User: The target is a C_GCAxxG_C_C family protein from an Armatimonadota bacterium: MPMSDLNAREIALTRFAEKFNCAEAVLLGLAEANGFKCGCIPRIATGFGGGFAGCGEVCGAVAGAVMALGLKFGRERADDLESKSLVSGKVQSLMDAFQEEFGSVLCVDLTGCVTRTPEGMAEAKARDLHNTFCPKFVAFAAEVTQKMIESE

The starting binder is a nanobody: QVQLVESGGGLVQAGGSLRLSCAASGFTFTVLEGRWYRQAPGKEREWVAAIDFDDGKAYYADSVKGRFTISRDNAKNTVYLQMNSLKPEDTAVYYCNVKIRTSSGRIEHYWGQGTQVTVSA

Backbone model:
């Protein structure tokens, strides 16, 4: 199936399987599905993998989706309060949906691992979290966010 | 509040076996995963094993594969670690961790206070 026939969820999963981190994969999936073009993609997302570079903070899949919402709806001028409010509302809805689906938005809660630590990295590797566990977060974040983009 | 009670530690000769238990009790919750860690004196804590409570799939650190078996009893909210062919380098304090989903849908992690395992030559 050509890439042009894939939806954001499918593209994000393909990029994740290519070993982009969860933030990069979701940003790429949403950007490619919606024609967002920026030399910053996926570079701005690299530091968000593993919950901010392995710190176990907000799931990278969520962070990638937030960046994509910014590309579509974000403001460029500080006085554009309408865009600020619109993006904030969509991000809050994404956070709520993710929390409801998985029970937390934090990588450490979801995986049990803080991969910047040796013990967290050892567990993540032994369980192969990238291939066996984390794809569901990538898929969900891309899918929910694509629906928000389409509903406008 | 969830409380964890670990038991089953002790002194054993090399080649012997021990079975650790970690029972979770408290307010209404669902156990999602059970995990064991260990920490020897002067060393960093290391992950030992994990088990998914839903499908029972288990994972092990390389240092214990083939010797240790993690299991669970969903009805008792209990995680077990069967340790066979014990070696002096298995000497450590063993900690259980459980990942739960609360009745409000939140994920929480709880740690036991630790149980000593000592393996003599």

Where do they meet?

Reply: On a mostly helical patch. The binder's CDR3 follows the target's exposed backbone between Glu100 and Leu110, while its CDR1, CDR2 and framework meet the helix bearing Glu119, Glu123 and Arg127. Numbering is sequential along each chain, not by antibody convention. All structures and outcomes here are computed, with no experimental confirmation.

User: What does mutating the binder's isoleucine 107 to threonine do to the interaction?

Reply: It loosens the predicted interaction greatly. Ile107 in CDR3 rests against target Gly103, Ser104 and Asp109, sharing a backbone hydrogen bond with Gly103. With smaller, polar threonine, no reliable binding arrangement emerges, suggesting that isoleucine's packing steadies the loop. The starting design remains the incumbent, the best so far.

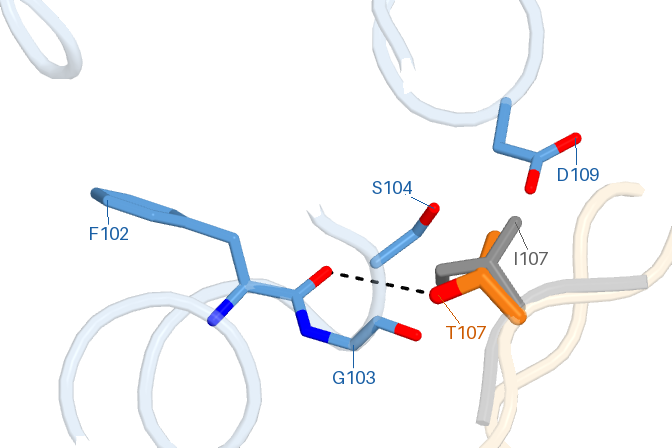
Isoleucine 107 to threonine, with the old side chain gray, the new one orange, and target Gly103, Ser104 and Asp109 blue. The close-ups each come from a single predicted structure, whose polar contacts are dashed; some don't hold up in repeat predictions, and the text doesn't count them.

User: How does tyrosine 59 to glutamate, with histidine 109 to leucine, compare with the incumbent?

Reply: Its predicted affinity falls far short. Tyr59 in CDR2 lies against target Arg127, and His109 in CDR3 hydrogen-bonds to the backbone of target Asp109. Glutamate lacks the aromatic face, and leucine's side chain cannot make that bond. The complex becomes uncertain, and either mutation could be responsible.

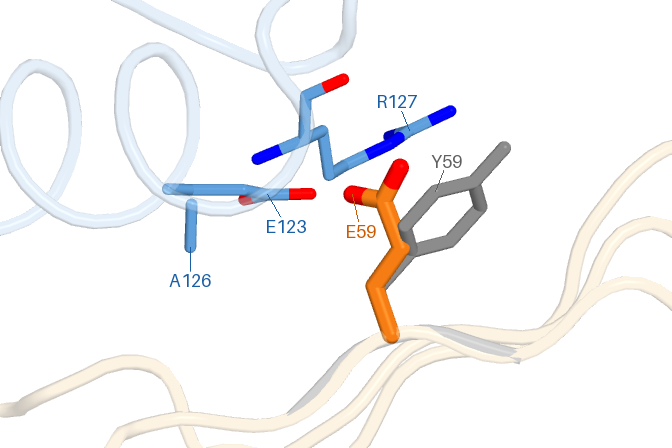
Tyrosine 59 to glutamate, overlaid on the earlier pose beside target Glu123, Ala126 and Arg127.

User: Would dropping arginine 101 to asparagine plus arginine 106 to glycine mean missing a better binder?

Reply: No, predicted binding declines sharply. In CDR3, Arg101 hydrogen-bonds to the backbone of target Glu100, while Arg106 grazes target Gln99 and Gly103. The mutant has no dependable placement, perhaps because it sheds two positive charges near an acidic stretch.

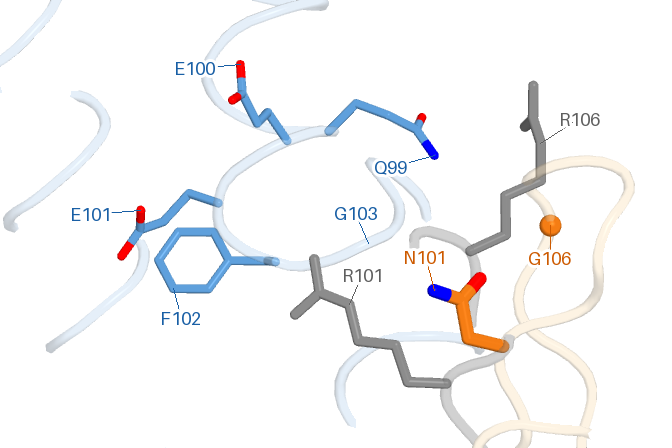
Arginine 101 to asparagine and arginine 106 to glycine, beside target Gln99 through Gly103.

User: Is tyrosine 59 to glutamine, with arginine 101 to serine, harmful or helpful?

Reply: Very harmful to the modelled complex. The ring against target Arg127 and the long side chain reaching target Glu100 disappear together. The binder's position becomes unclear, and the two effects cannot be separated.

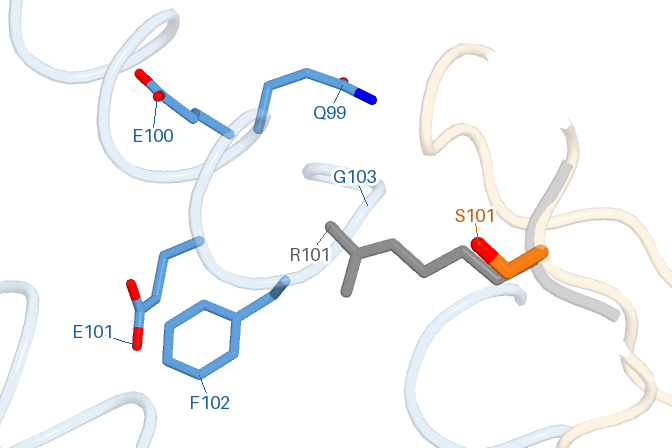
Arginine 101 to serine, near target Glu100 and Glu101.

User: Say what glycine 105 to tyrosine does to the interaction.

Reply: It is predicted to loosen it severely. Gly105 in CDR3 only brushes target Gln99 and Gly103, yet tyrosine leaves no convincing complex. The loop may need glycine's small size or backbone freedom.

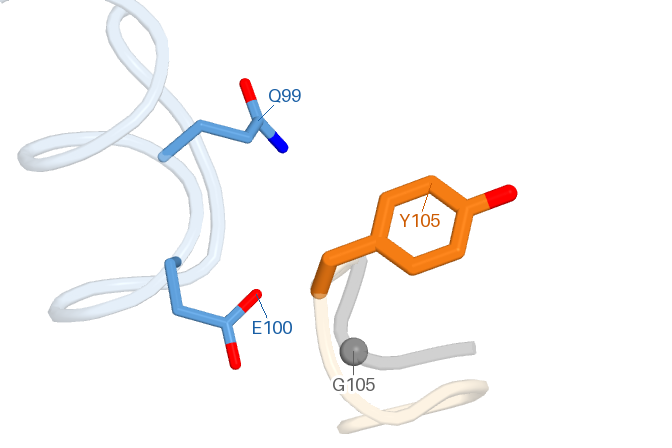
Glycine 105 to tyrosine, near target Gln99 and Glu100.

User: How does arginine 35 to tyrosine, with tyrosine 59 to aspartate, measure up?

Reply: Far below the incumbent in computed affinity. Arg35 in CDR1 forms a salt bridge with target Glu123 and hydrogen-bonds to the backbone of target Gly112, though it sits near the target's like-charged Arg127. Any relief from repulsion apparently cannot offset losing those bonds and the Tyr59 ring, as no trustworthy pose remains.

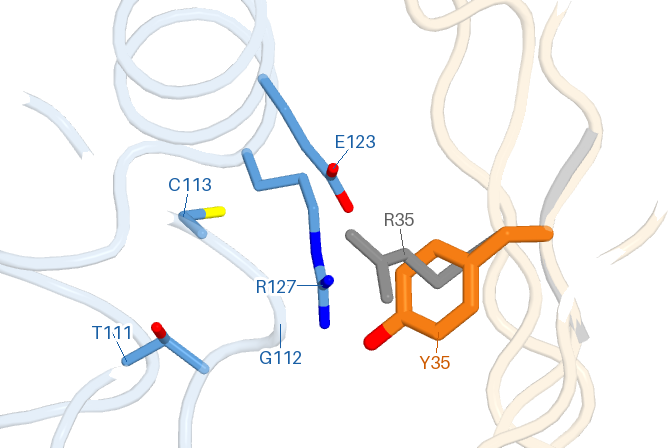
Arginine 35 to tyrosine, overlaid on the earlier pose beside target Gly112, Glu123 and Arg127.

User: If I skip alanine 58 to glycine, do I miss a better binder?

Reply: Yes, keep it; it is predicted to bind better and becomes the incumbent. Neither residue at this CDR2 position makes a lasting target contact, but framework Trp47 gains packing against target Glu119. Removing the methyl group may let neighbouring residues settle differently.

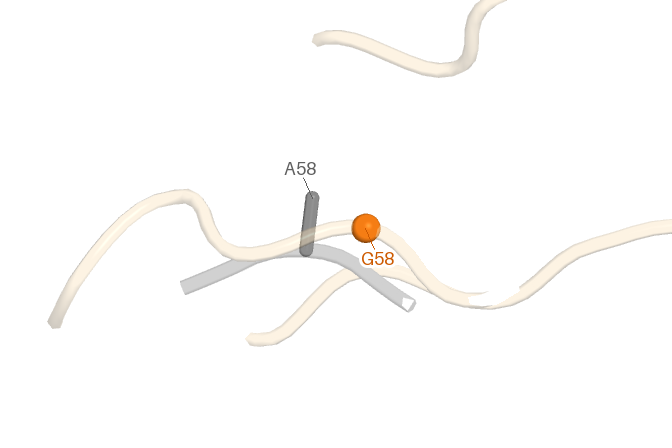
Alanine 58 to glycine, with no target residue close enough to draw.

User: Does arginine 101 to leucine, with isoleucine 107 to phenylalanine, harm or help?

Reply: It harms predicted binding greatly. In the incumbent, Arg101 bonds to the backbone of target Glu100 and Glu101, which leucine's side chain cannot do. Phenylalanine may also fit poorly where Ile107 meets target Gly103, Ser104 and Asp109, but the structure is too uncertain to tell.

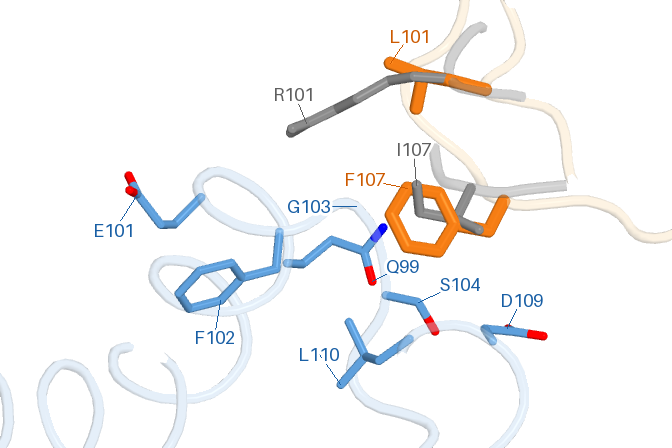
Arginine 101 to leucine and isoleucine 107 to phenylalanine, near target Glu101, Gly103 and Asp109.

User: What do threonine 28 to serine and aspartate 52 to isoleucine do together?

Reply: They tighten the predicted interaction, and both join Gly58 in the new incumbent. Position 28 in CDR1 has no stable target contact either way. In CDR2, Ile52 lightly touches target Arg127, whereas Asp52 has no steady partner, and binder Trp47 gains a hydrogen bond to target Glu123. A nonpolar neighbour may suit the hydrocarbon stem of Arg127, but neither mutation is tested alone.

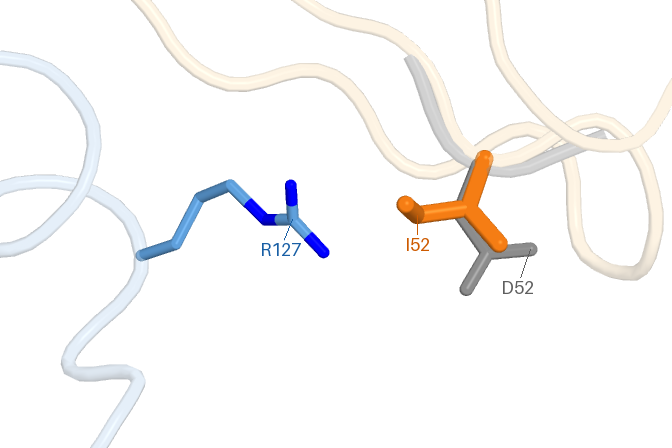
Aspartate 52 to isoleucine, beside target Arg127.

User: How does lysine 99 to alanine compare with that design?

Reply: It falls far short in predicted affinity. Lys99 in CDR3 hydrogen-bonds to the backbone of target Leu110, while alanine has neither the reach nor the amine. Binder Ile107 also loses its packing against target Ser104, so the lysine seems to anchor the wider loop.

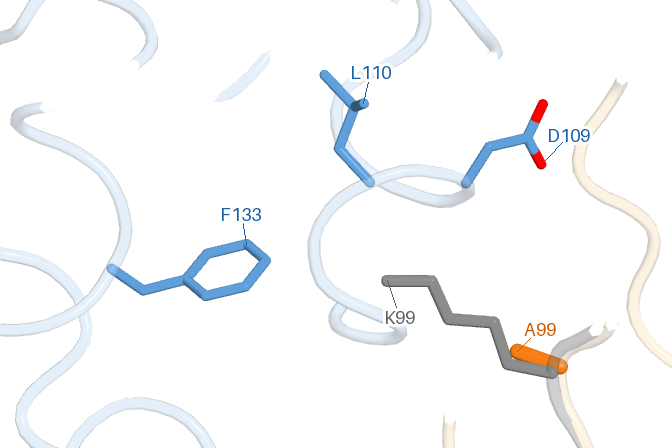
Lysine 99 to alanine, near target Asp109, Leu110 and Phe133.

User: Would leaving out arginine 106 to threonine plus isoleucine 107 to asparagine cost me a better binder?

Reply: No, drop it; expected binding declines steeply, with no credible docking arrangement. Binder Arg106 only skims the target, whereas Ile107 nestles against target Gly103, Ser104 and Asp109. Given the earlier threonine result at 107, losing isoleucine is the likelier cause.

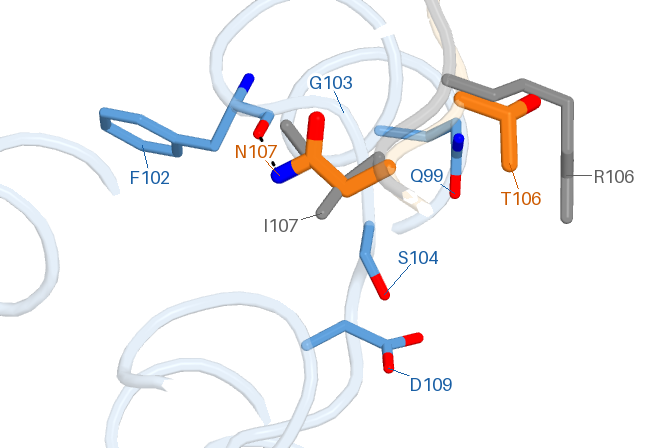
Arginine 106 to threonine and isoleucine 107 to asparagine, near target Gln99, Gly103 and Asp109.

User: Is glycine 105 to valine harmful or helpful?

Reply: Strongly harmful, by prediction. Where glycine just grazes target Gly103, valine makes a backbone hydrogen bond to target Gln99 and leans on Glu100. Binder Ile107 also gains contact with target Leu110, but binder Arg101 loses its bond to the Glu100 backbone. The extra contacts may come at the cost of loop geometry.

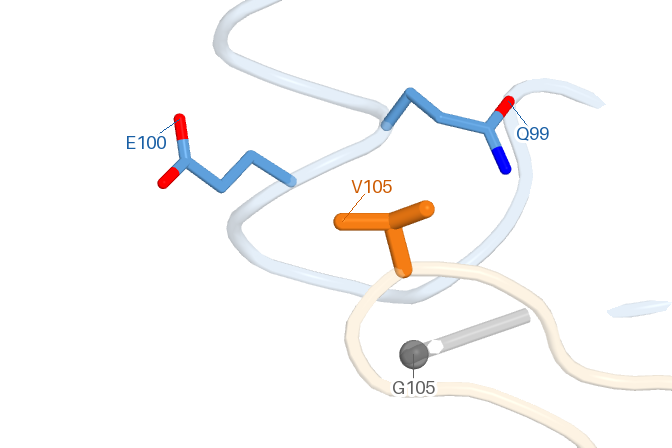
Glycine 105 to valine, beside target Gln99 and Glu100.

User: What does alanine 50 to aspartate do to the interaction?

Reply: It loosens the modelled interaction drastically. Ala50 in CDR2 sits just within reach of target Glu123. Aspartate would put one negative charge beside another, which may explain why the binder finds no clear position.

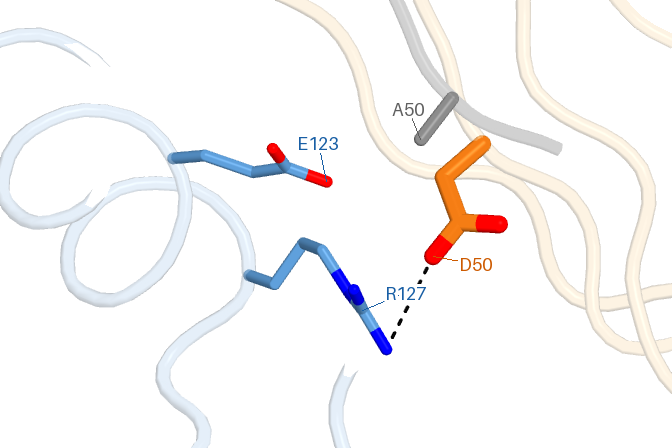
Alanine 50 to aspartate, near target Glu123 and Arg127.

User: How does glycine 105 to asparagine, with arginine 106 to asparagine, compare with the incumbent?

Reply: Its predicted affinity falls short. Faint contacts give way to hydrogen bonds, from Asn105 to the backbone of target Glu100 and from Asn106 to target Gln99. As with valine, however, binder Arg101 loses its own bond to Glu100, and the replacements apparently do not compensate.

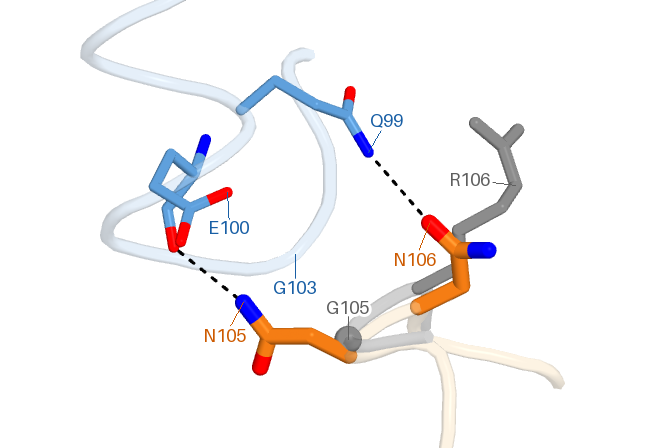
Glycine 105 and arginine 106 each to asparagine, beside target Gln99, Glu100 and Gly103.

User: Would I miss a better binder by dropping glutamate 108 to alanine?

Reply: No, it is predicted to bind about the same, so the incumbent stays. Although this CDR3 position lies between two contacting residues, neither side chain engages the target consistently.

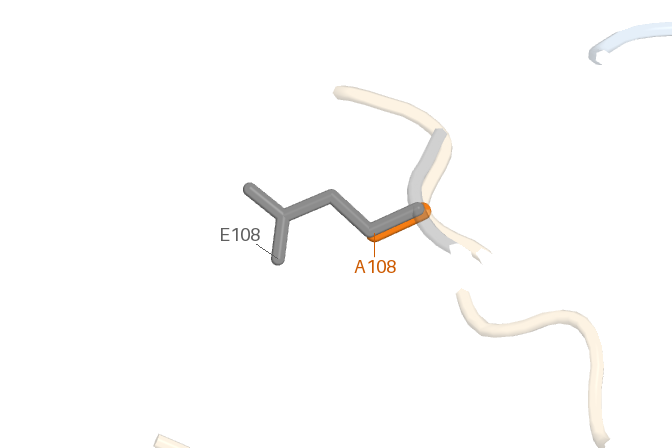
Glutamate 108 to alanine, with no target residue near enough to show.

User: Is tyrosine 59 to serine, with arginine 101 to leucine, harmful or helpful?

Reply: Very harmful to the computed complex, which no longer has a reliable pose. Serine offers little surface to target Arg127, and leucine's side chain cannot hydrogen-bond to target Glu100. Either loss could matter.

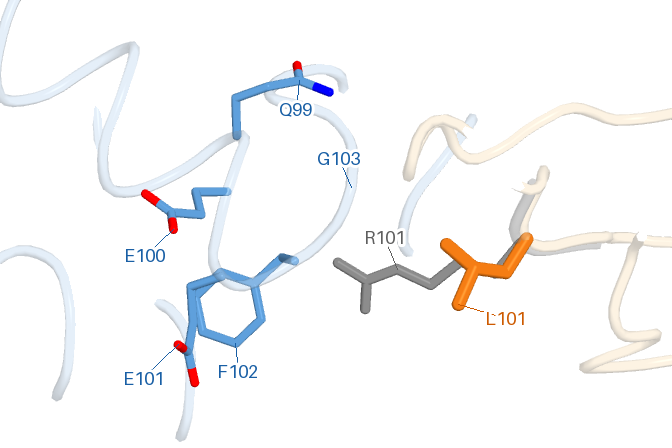
Arginine 101 to leucine, overlaid on the earlier pose beside target Gln99 through Gly103.

User: Which design is best overall?

Reply: The one combining threonine 28 to serine, aspartate 52 to isoleucine and alanine 58 to glycine. It has a confidently modelled interface and is predicted to bind far better than the start: QVQLVESGGGLVQAGGSLRLSCAASGFSFTVLEGRWYRQAPGKEREWVAAIIFDDGKGYYADSVKGRFTISRDNAKNTVYLQMNSLKPEDTAVYYCNVKIRTSSGRIEHYWGQGTQVTVSA

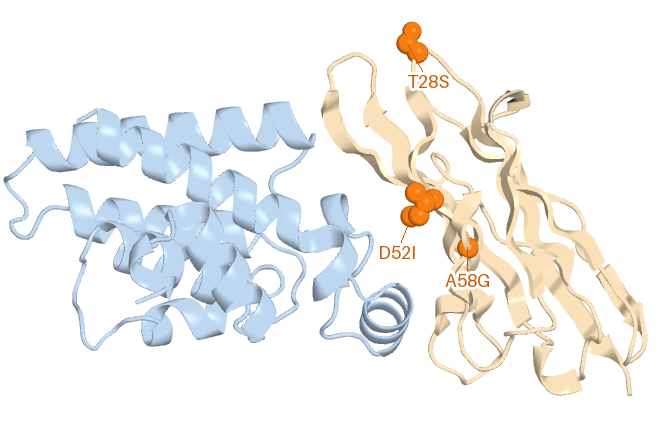
The final complex, with the target pale blue, the binder pale orange and the mutated side chains as orange spheres.

User: What does this target want from a binder?

Reply: The predictions favor a CDR3 that grips the target's backbone, with a long hydrogen-bond donor at Lys99, branched nonpolar packing at Ile107 and glycine at 105. Single mutations support each. The binder's donors Arg101 and His109, aromatic Tyr59 and positive Arg35 also look worth keeping, though they change only in paired mutations.

Along the target helix, the models pair binder Glu33, Arg35 and Arg45 with the opposite charges of Arg127, Glu123 and Glu119, respectively, while binder Tyr37 and Trp47 supply aromatic packing. Of these, only Arg35 is mutated.

The predicted gains come from outside the main contacts, with Gly58 and the Ser28 and Ile52 pair each accompanied by an added Trp47 contact. The predictions disfavor aspartate at binder position 50, polar replacements at 107, and larger residues at 105, even when they add contacts.